Interviewer: The target is a DUF4296 domain-containing protein from Flavobacteriaceae: MKLSALSLLIIFSVQFKIFGQIDIKSESEILAGIEWLSTNPVEQADKEFVSKSADYITYQFVKYPNFPVNFSALKEFMDTDRKYKYYDEINIVFTSNQLANKIRTENKYDLKDSSIKSMNKVLEYYKLLIEKEPDQRNNVLDKYSKMDKKELEKQIKKMLKK

The starting design is a 72-residue minibinder: MEEFRKKNRELLKDVEAKQLRMLAIPLYMLRSRPGITDEELEEFTEELKKMTHKELIEVIVAIHEEIKKQAQ

Predicted starting complex, target first:
Amino acid sequence: MKLSALSLLIIFSVQFKIFGQIDIKSESEILAGIEWLSTNPVEQADKEFVSKSADYITYQFVKYPNFPVNFSALKEFMDTDRKYKYYDEINIVFTSNQLANKIRTENKYDLKDSSIKSMNKVLEYYKLLIEKEPDQRNNVLDKYSKMDKKELEKQIKKMLKK
Amino acid sequence: MEEFRKKNRELLKDVEAKQLRMLAIPLYMLRSRPGITDEELEEFTEELKKMTHKELIEVIVAIHEEIKKQAQ
């Protein structure tokens, strides 16, 4: 295989970075960052969104390397419209809150409870999002937003069985 | 440079190569915003499979650094 553009990027980046190291945030900083991600609908290419997302992802892989992220509760959204403008942001709000739930419950982590809490965070984020951009309604998120607490719990339990 | 690499290797040394590849993917997607094509992502994923553990760590460090530099 010829030297790829990616290989050149790695070599180039390493050679020119004087202070290049991974900065692992504290647990409280990670939790605060996840709350920020959940409450701040952003435009694409928002630099703070990207930085905070990188923070929690790196923290998870370093501090919780065996934690199994489970997308089953979000699968209907993920399967229906991959080209939704805020697809990535919805996924990040969901998965970052699963990490926050693991941090808060530690050995008492429950996948069903975590999935319900994470979906509620997604729906809260979505509400803020459509207040700012009403043309970004999403049929699956609208459907889930109309469910009362018991309906949502039943739907998520159903999705986790698949 | 070597001191930074040694510190970064120590931080990630116990993370298995499979998990390093799984970490690199979302970081690469984040750096590539506002978008990455499916072809670009598949190409990156295939390159990750060819990398040693040491190379995977260096890729992750480089991507993370670029993200932080851009965020200021």
């Amino acid at each position: 295989m010829k030297l790829s553009a990616l290989s050149l990027l790695i070599i180039f980046s390493v050679q020119f970075k004087i202070f290049g190291q991974i900065d692992i945030k504290s647990e409280s900083e990670i939790l605060a960052g996840i709350e920020w991600l959940s409450t701040n609908p952003v435009e694409q290419a928002d630099k703070e969104f990207v930085s905070k997302s990188a923070d929690y992802i790196t923290y998870q892989f370093v501090k919780y390397p065996n934690f199994p992220v489970n997308f089953s509760a979000l699968k209907e959204f993920m399967d229906t419209d991959r080209k939704y403008k805020y697809y990535d942001e919805i996924n990040i709000v969901f998965t970052s809150n699963q990490l926050a739930n693991k941090i808060r419950t530690e050995n008492k982590y429950d996948l069903k409870d975590s999935s319900i809490k994470s979906m509620n965070k997604v729906l809260e984020y979505y509400k803020l999002l459509i207040e700012k951009e009403p043309d970004q309604r999403n049929n699956v998120l609208d459907k889930y937003s109309k469910m009362d607490k018991k309906e949502l719990e039943k739907q998520i339990k159903k999705m986790l069985k698949k | 440079m070597e001191e930074f690499r040694k510190k970064n290797r120590e931080l990630l040394k116990d993370v298995e190569a499979k998990q390093l590849r799984m970490l690199a993917i979302p970081l690469y997607m984040l750096r590539s915003r506002p978008g990455i094509t499916d072809e670009e992502l598949e190409e990156f994923t295939e390159e990750l499979k060819k990398m040693t553990h040491k190379e995977l760590i260096e890729v992750i460090v480089a991507i993370h650094e670029e993200i932080k530099k851009q965020a200021q």

Where do they meet?

Designer: Mainly along a target helix bearing V50, A54, I57 and F61, with loops around I22 and P65 and an acidic patch at D88 and E89. All structures and effects here come from computed comparisons of interfaces, not measurements.

Interviewer: What does L to V at position 23 do?

Designer: The binder's L23, in helix 2, rests against target I57 and F61. The mutant ranks lower and has no reliable pose. Shorter valine probably cannot reach both partners.

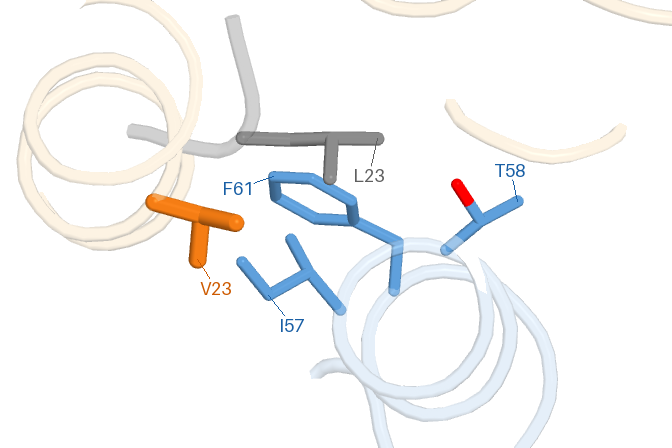
L to V at position 23 near target I57 and F61, with the old side chain gray, the new orange and target residues blue. Each close-up shows one of several predicted models, with close polar atoms joined by dashes; the text follows the consensus of the predictions, so the two can differ.

Interviewer: And Q to R at position 19, with K to M at position 68?

Designer: Binder Q19 hydrogen-bonds to the target's P65 backbone, while K68 bonds to target S51 and forms a salt bridge with D55. The predicted effect is negative, with placement uncertain. Methionine can make neither polar contact, though either replacement could be responsible.

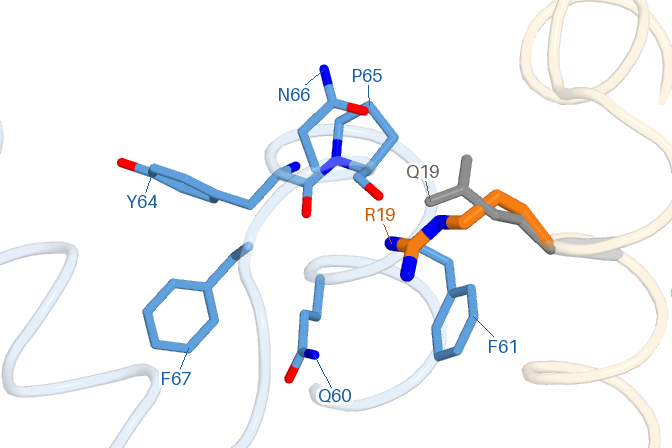
Q to R at position 19, overlaid on the earlier pose near target F61, P65 and N66.

Interviewer: What about P to L at position 26?

Designer: This helix 2 proline sits against target I57. The modelled interaction gets much weaker, and no dependable pose emerges. Leucine may be too bulky, or proline may shape the helix usefully.

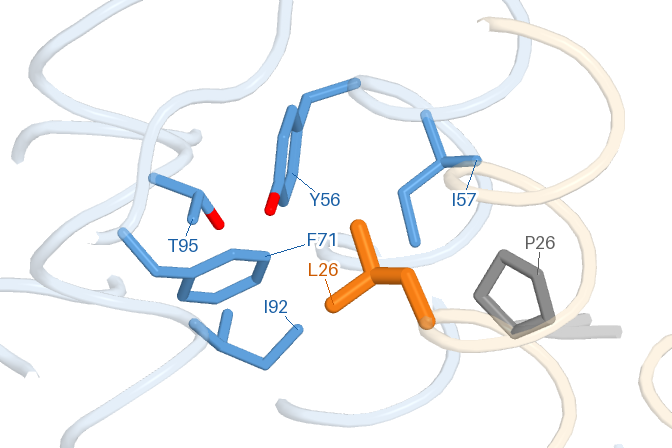
P to L at position 26 near target Y56 and I57.

Interviewer: Take R to M at position 33 and K to E at position 50.

Designer: The binder's loop residue R33 touches target F49 and pairs with D88 and E89; K50 has no steady partner. This mutant ranks lower, without a settled pose. Lost salt bridges are a plausible cause, but the replacements are not separated.

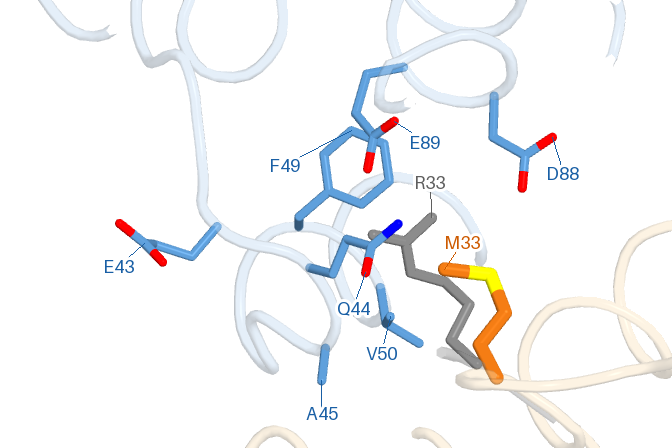
R to M at position 33, overlaid on the earlier pose near target F49, D88 and E89.

Interviewer: How does I to G at position 67 fare?

Designer: I67, in binder helix 4, covers target V50 and A54. The predicted effect is strongly negative and the pose unreliable. Glycine likely removes that hydrophobic cover and loosens the helix.

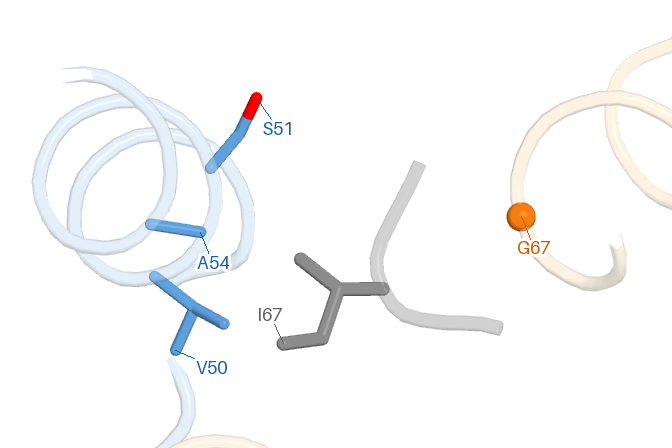
I to G at position 67, overlaid on the earlier pose near target V50, S51 and A54.

Interviewer: And L to M at position 30, with E to D at position 66?

Designer: Binder L30 nestles against target V50, S53 and A54, whereas E66 makes no lasting contact. The modelled interaction weakens, leaving the pose in doubt. Flexible methionine may fit less snugly, or aspartate may destabilize helix 4.

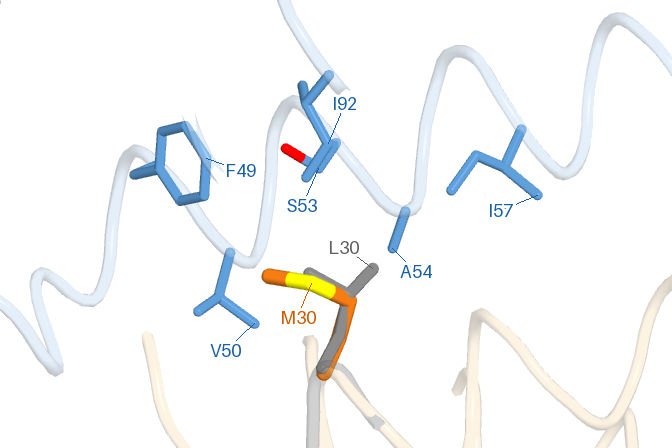
L to M at position 30, overlaid on the earlier pose near target V50, S53 and A54.

Interviewer: What happens with Q to K at position 19?

Designer: Again, the glutamine touches target P65 and bonds to its backbone. This mutant ranks higher and becomes the best design so far. Lysine only grazes target F61, P65 and N66, but the pose shifts and binder R33 gains a hydrogen bond to the target's Q44 backbone. The benefit may therefore be indirect.

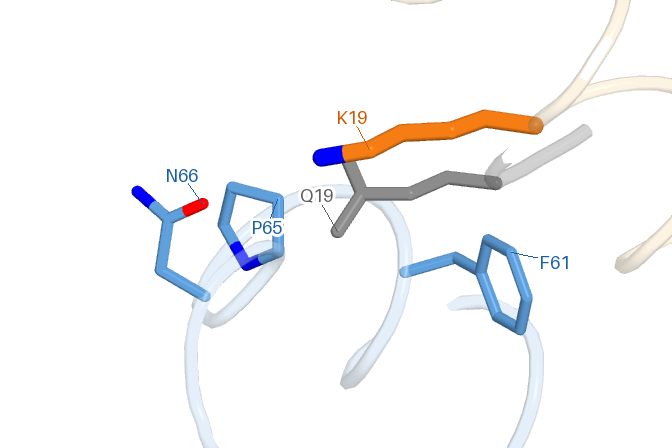
Q to K at position 19 near target F61, P65 and N66.

Interviewer: From there, K to R at position 7 with R to A at position 33?

Designer: Binder K7, in helix 1, has no regular partner; R33 now engages target Q44, F49 and E89. The mutant ranks far lower and cannot be placed reliably. Both mutants lacking R33 lose ground, suggesting its charge and reach matter, though each carries another replacement.

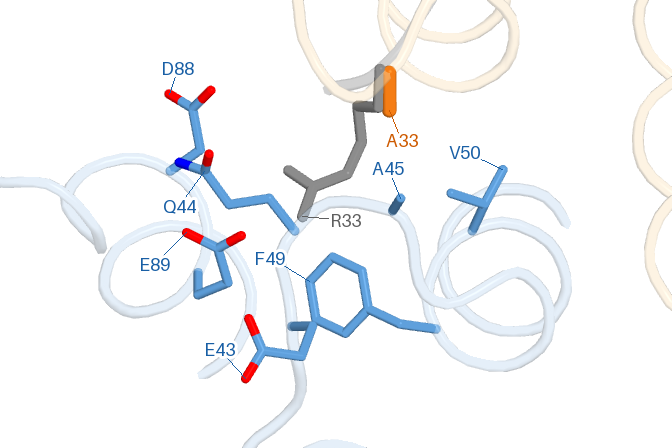
R to A at position 33, overlaid on the earlier pose near target Q44, F49 and E89.

Interviewer: What about L to F at position 27?

Designer: The binder's L27 lies against target A54. The modelled interaction becomes much weaker, with no trustworthy pose. A rigid ring probably crowds this close approach between helices.

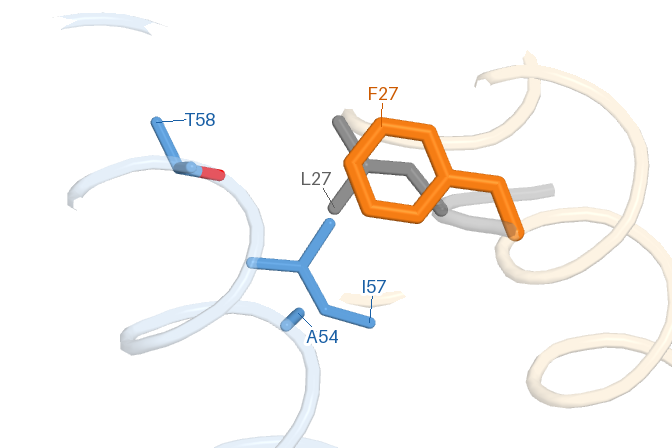
L to F at position 27 near target A54, I57 and T58.

Interviewer: Suppose K to R at position 7 comes with N to Q at position 8.

Designer: Binder K7 lacks a steady contact, but N8 hydrogen-bonds to the backbone of target I22 and I24. The predicted effect is sharply negative, and placement is uncertain. Longer glutamine might misalign those bonds, though this pair alone cannot show that.

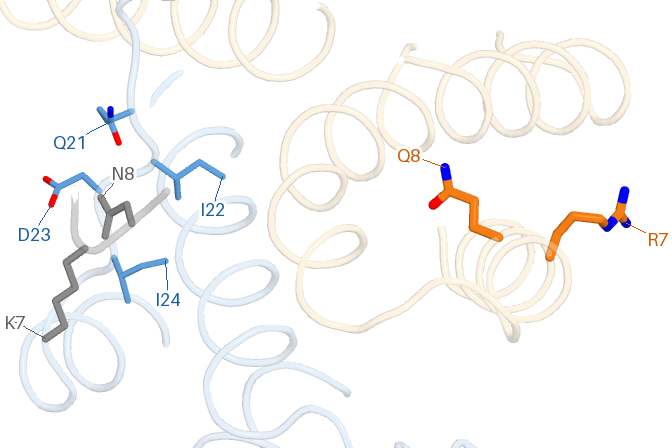
N to Q at position 8 and K to R at position 7, overlaid on the earlier pose near target Q21, I22 and I24.

Interviewer: And Y to H at position 28?

Designer: Y28, in binder helix 2, leans on target L6. The mutant ranks much lower, without a convincing pose. Smaller, more polar histidine may cover that leucine poorly.

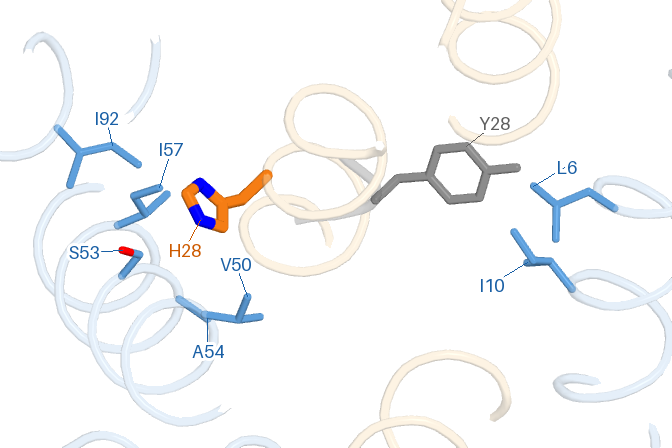
Y to H at position 28, overlaid on the earlier pose near target L6 and I10.

Interviewer: How about I to F at position 67?

Designer: The isoleucine now contacts target V50, S51 and A54. The modelled interaction weakens greatly and the pose is unresolved. Since glycine also does badly, this spot seems to need a medium-sized hydrophobic side chain.

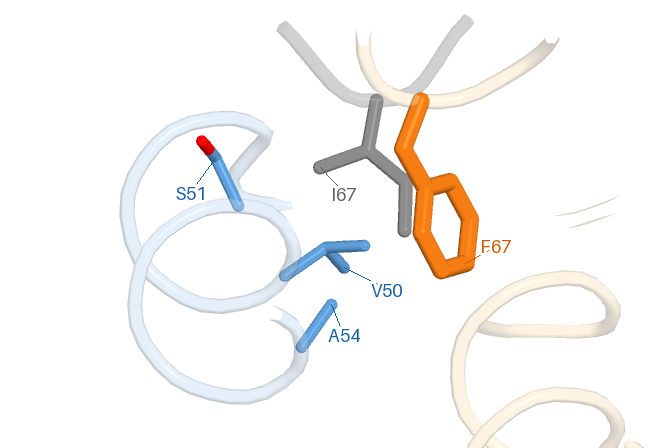
I to F at position 67 near target V50, S51 and A54.

Interviewer: What does N to Q at position 8 do alone?

Designer: The asparagine bonds to the target backbone at I22 and I24. The predicted effect is strongly negative, again with no firm pose, so this replacement could account for the earlier pair's loss. One extra carbon probably puts the amide out of register.

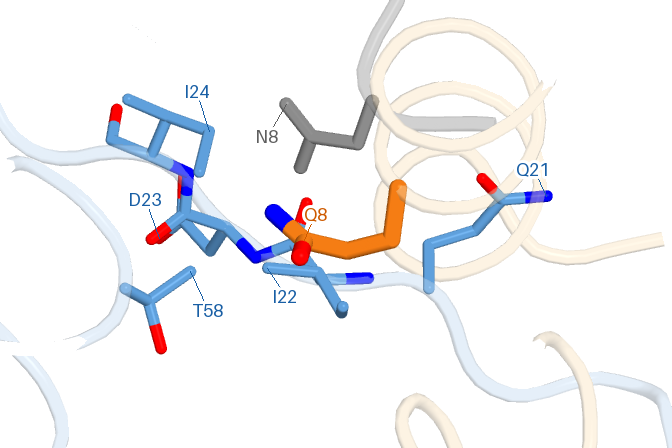
N to Q at position 8, overlaid on the earlier pose near target I22, D23 and I24.

Interviewer: And K to R at position 7 with V to L at position 15?

Designer: Neither binder K7 nor the loop residue V15 touches the target consistently. The modelled interaction gets much stronger, making this the best design so far. R7 hydrogen-bonds to target Q21, and L15 reaches target F61. Extra length plausibly helps both, but neither can be credited alone.

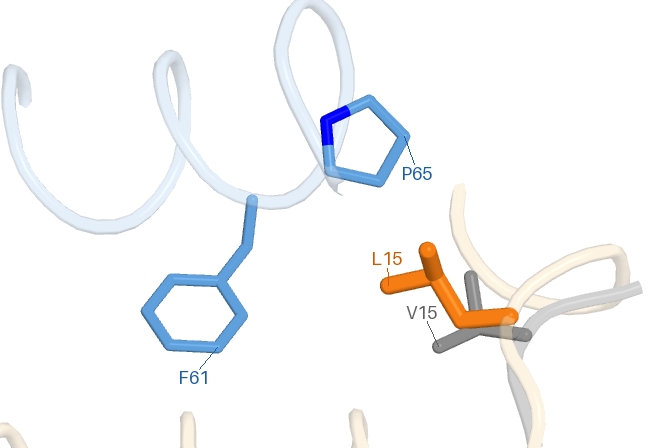
V to L at position 15 near target F61 and P65.

Interviewer: What about R to Y at position 5 with V to E at position 61?

Designer: Binder R5 just brushes target F19, and V61 sits against target I22. This mutant ranks far lower and lacks a credible pose. Placing a charge against isoleucine is probably costly, although tyrosine may contribute.

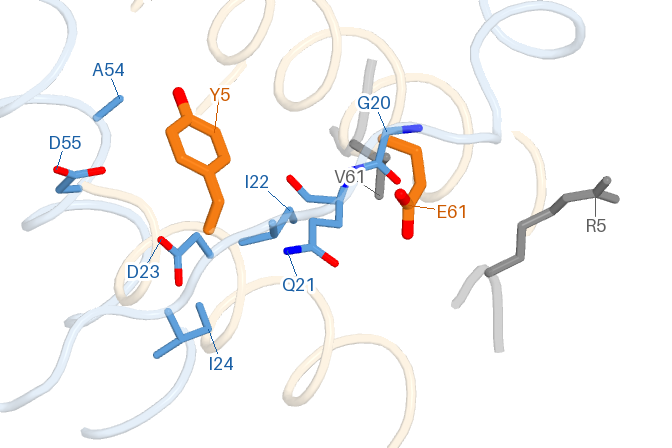
R to Y at position 5 and V to E at position 61, overlaid on the earlier pose near target Q21 and I22.

Interviewer: And R to K at position 5?

Designer: The arginine has only that glancing contact with target F19. The predicted effect is positive, so this becomes the best design so far. Lysine finds no steady partner, but the pose shifts: binder L11 leaves target I24, and binder K68 moves away from target K25. Less repulsion between those lysines might help, but the contacts give no clear explanation.

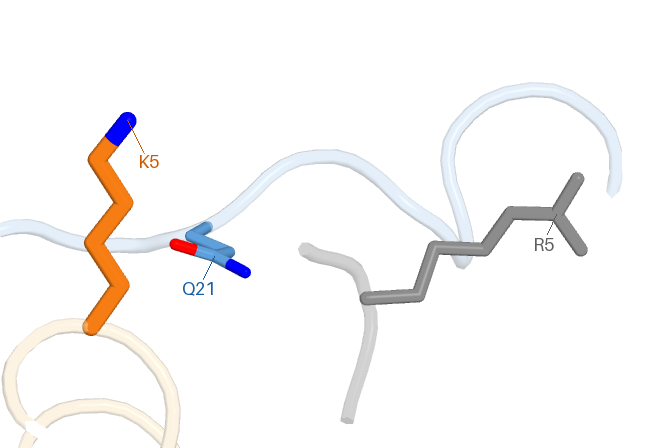
R to K at position 5 near target Q21, with the old binder overlaid on the new pose.

Interviewer: What about R to K at position 31?

Designer: R31, in binder helix 2, skims target L6. The mutant ranks about the same and is not carried forward. The pose shifts and lysine makes no lasting contact, suggesting that touch contributes little.

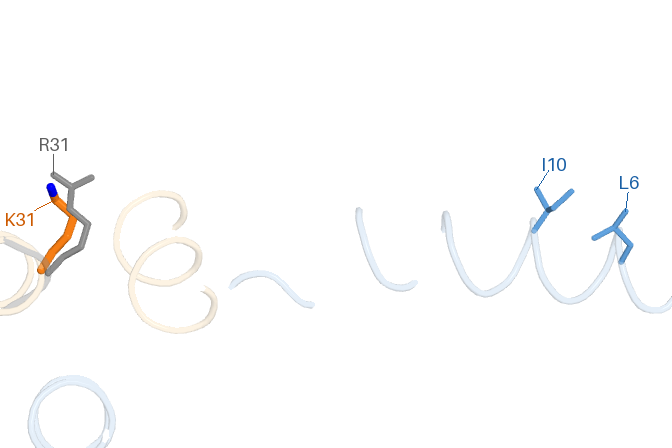
R to K at position 31 near target L6 and I10.

Interviewer: Which design comes out best overall?

Designer: The one with K5, R7, L15 and K19. It ranks far higher than the start and has a confidently predicted interface: MEEFKKRNRELLKDLEAKKLRMLAIPLYMLRSRPGITDEELEEFTEELKKMTHKELIEVIVAIHEEIKKQAQ

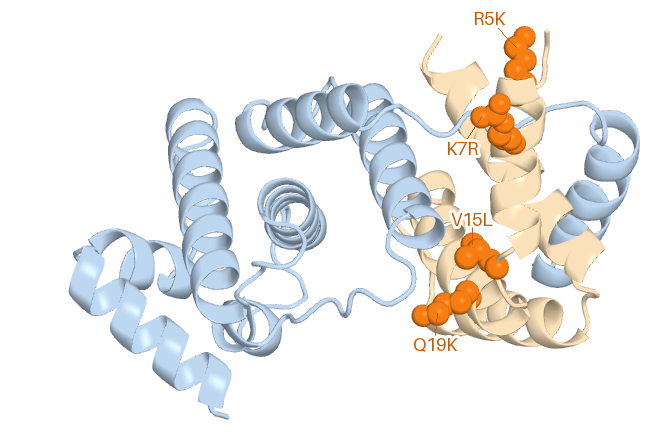
The final complex, with the target pale blue, the binder pale orange and side chains that differ from the start as orange spheres.

Interviewer: So what does this target want from a binder?

Designer: The predictions favor closely fitted hydrophobic side chains along the target helix: binder L23, P26, L27, L30 and I67 over target V50, A54, I57 and F61. Around them, they favor binder N8 beside the target's I22 loop, Y28, and probably a positive R33 facing the acidic patch and a nonpolar position 61.

Lysine is preferred at binder positions 5 and 19, and R7 with L15 is favored as a pair, though only L15 keeps its new contact in the final model. Avoid resizing the core side chains, lengthening N8 or removing the charge at position 33.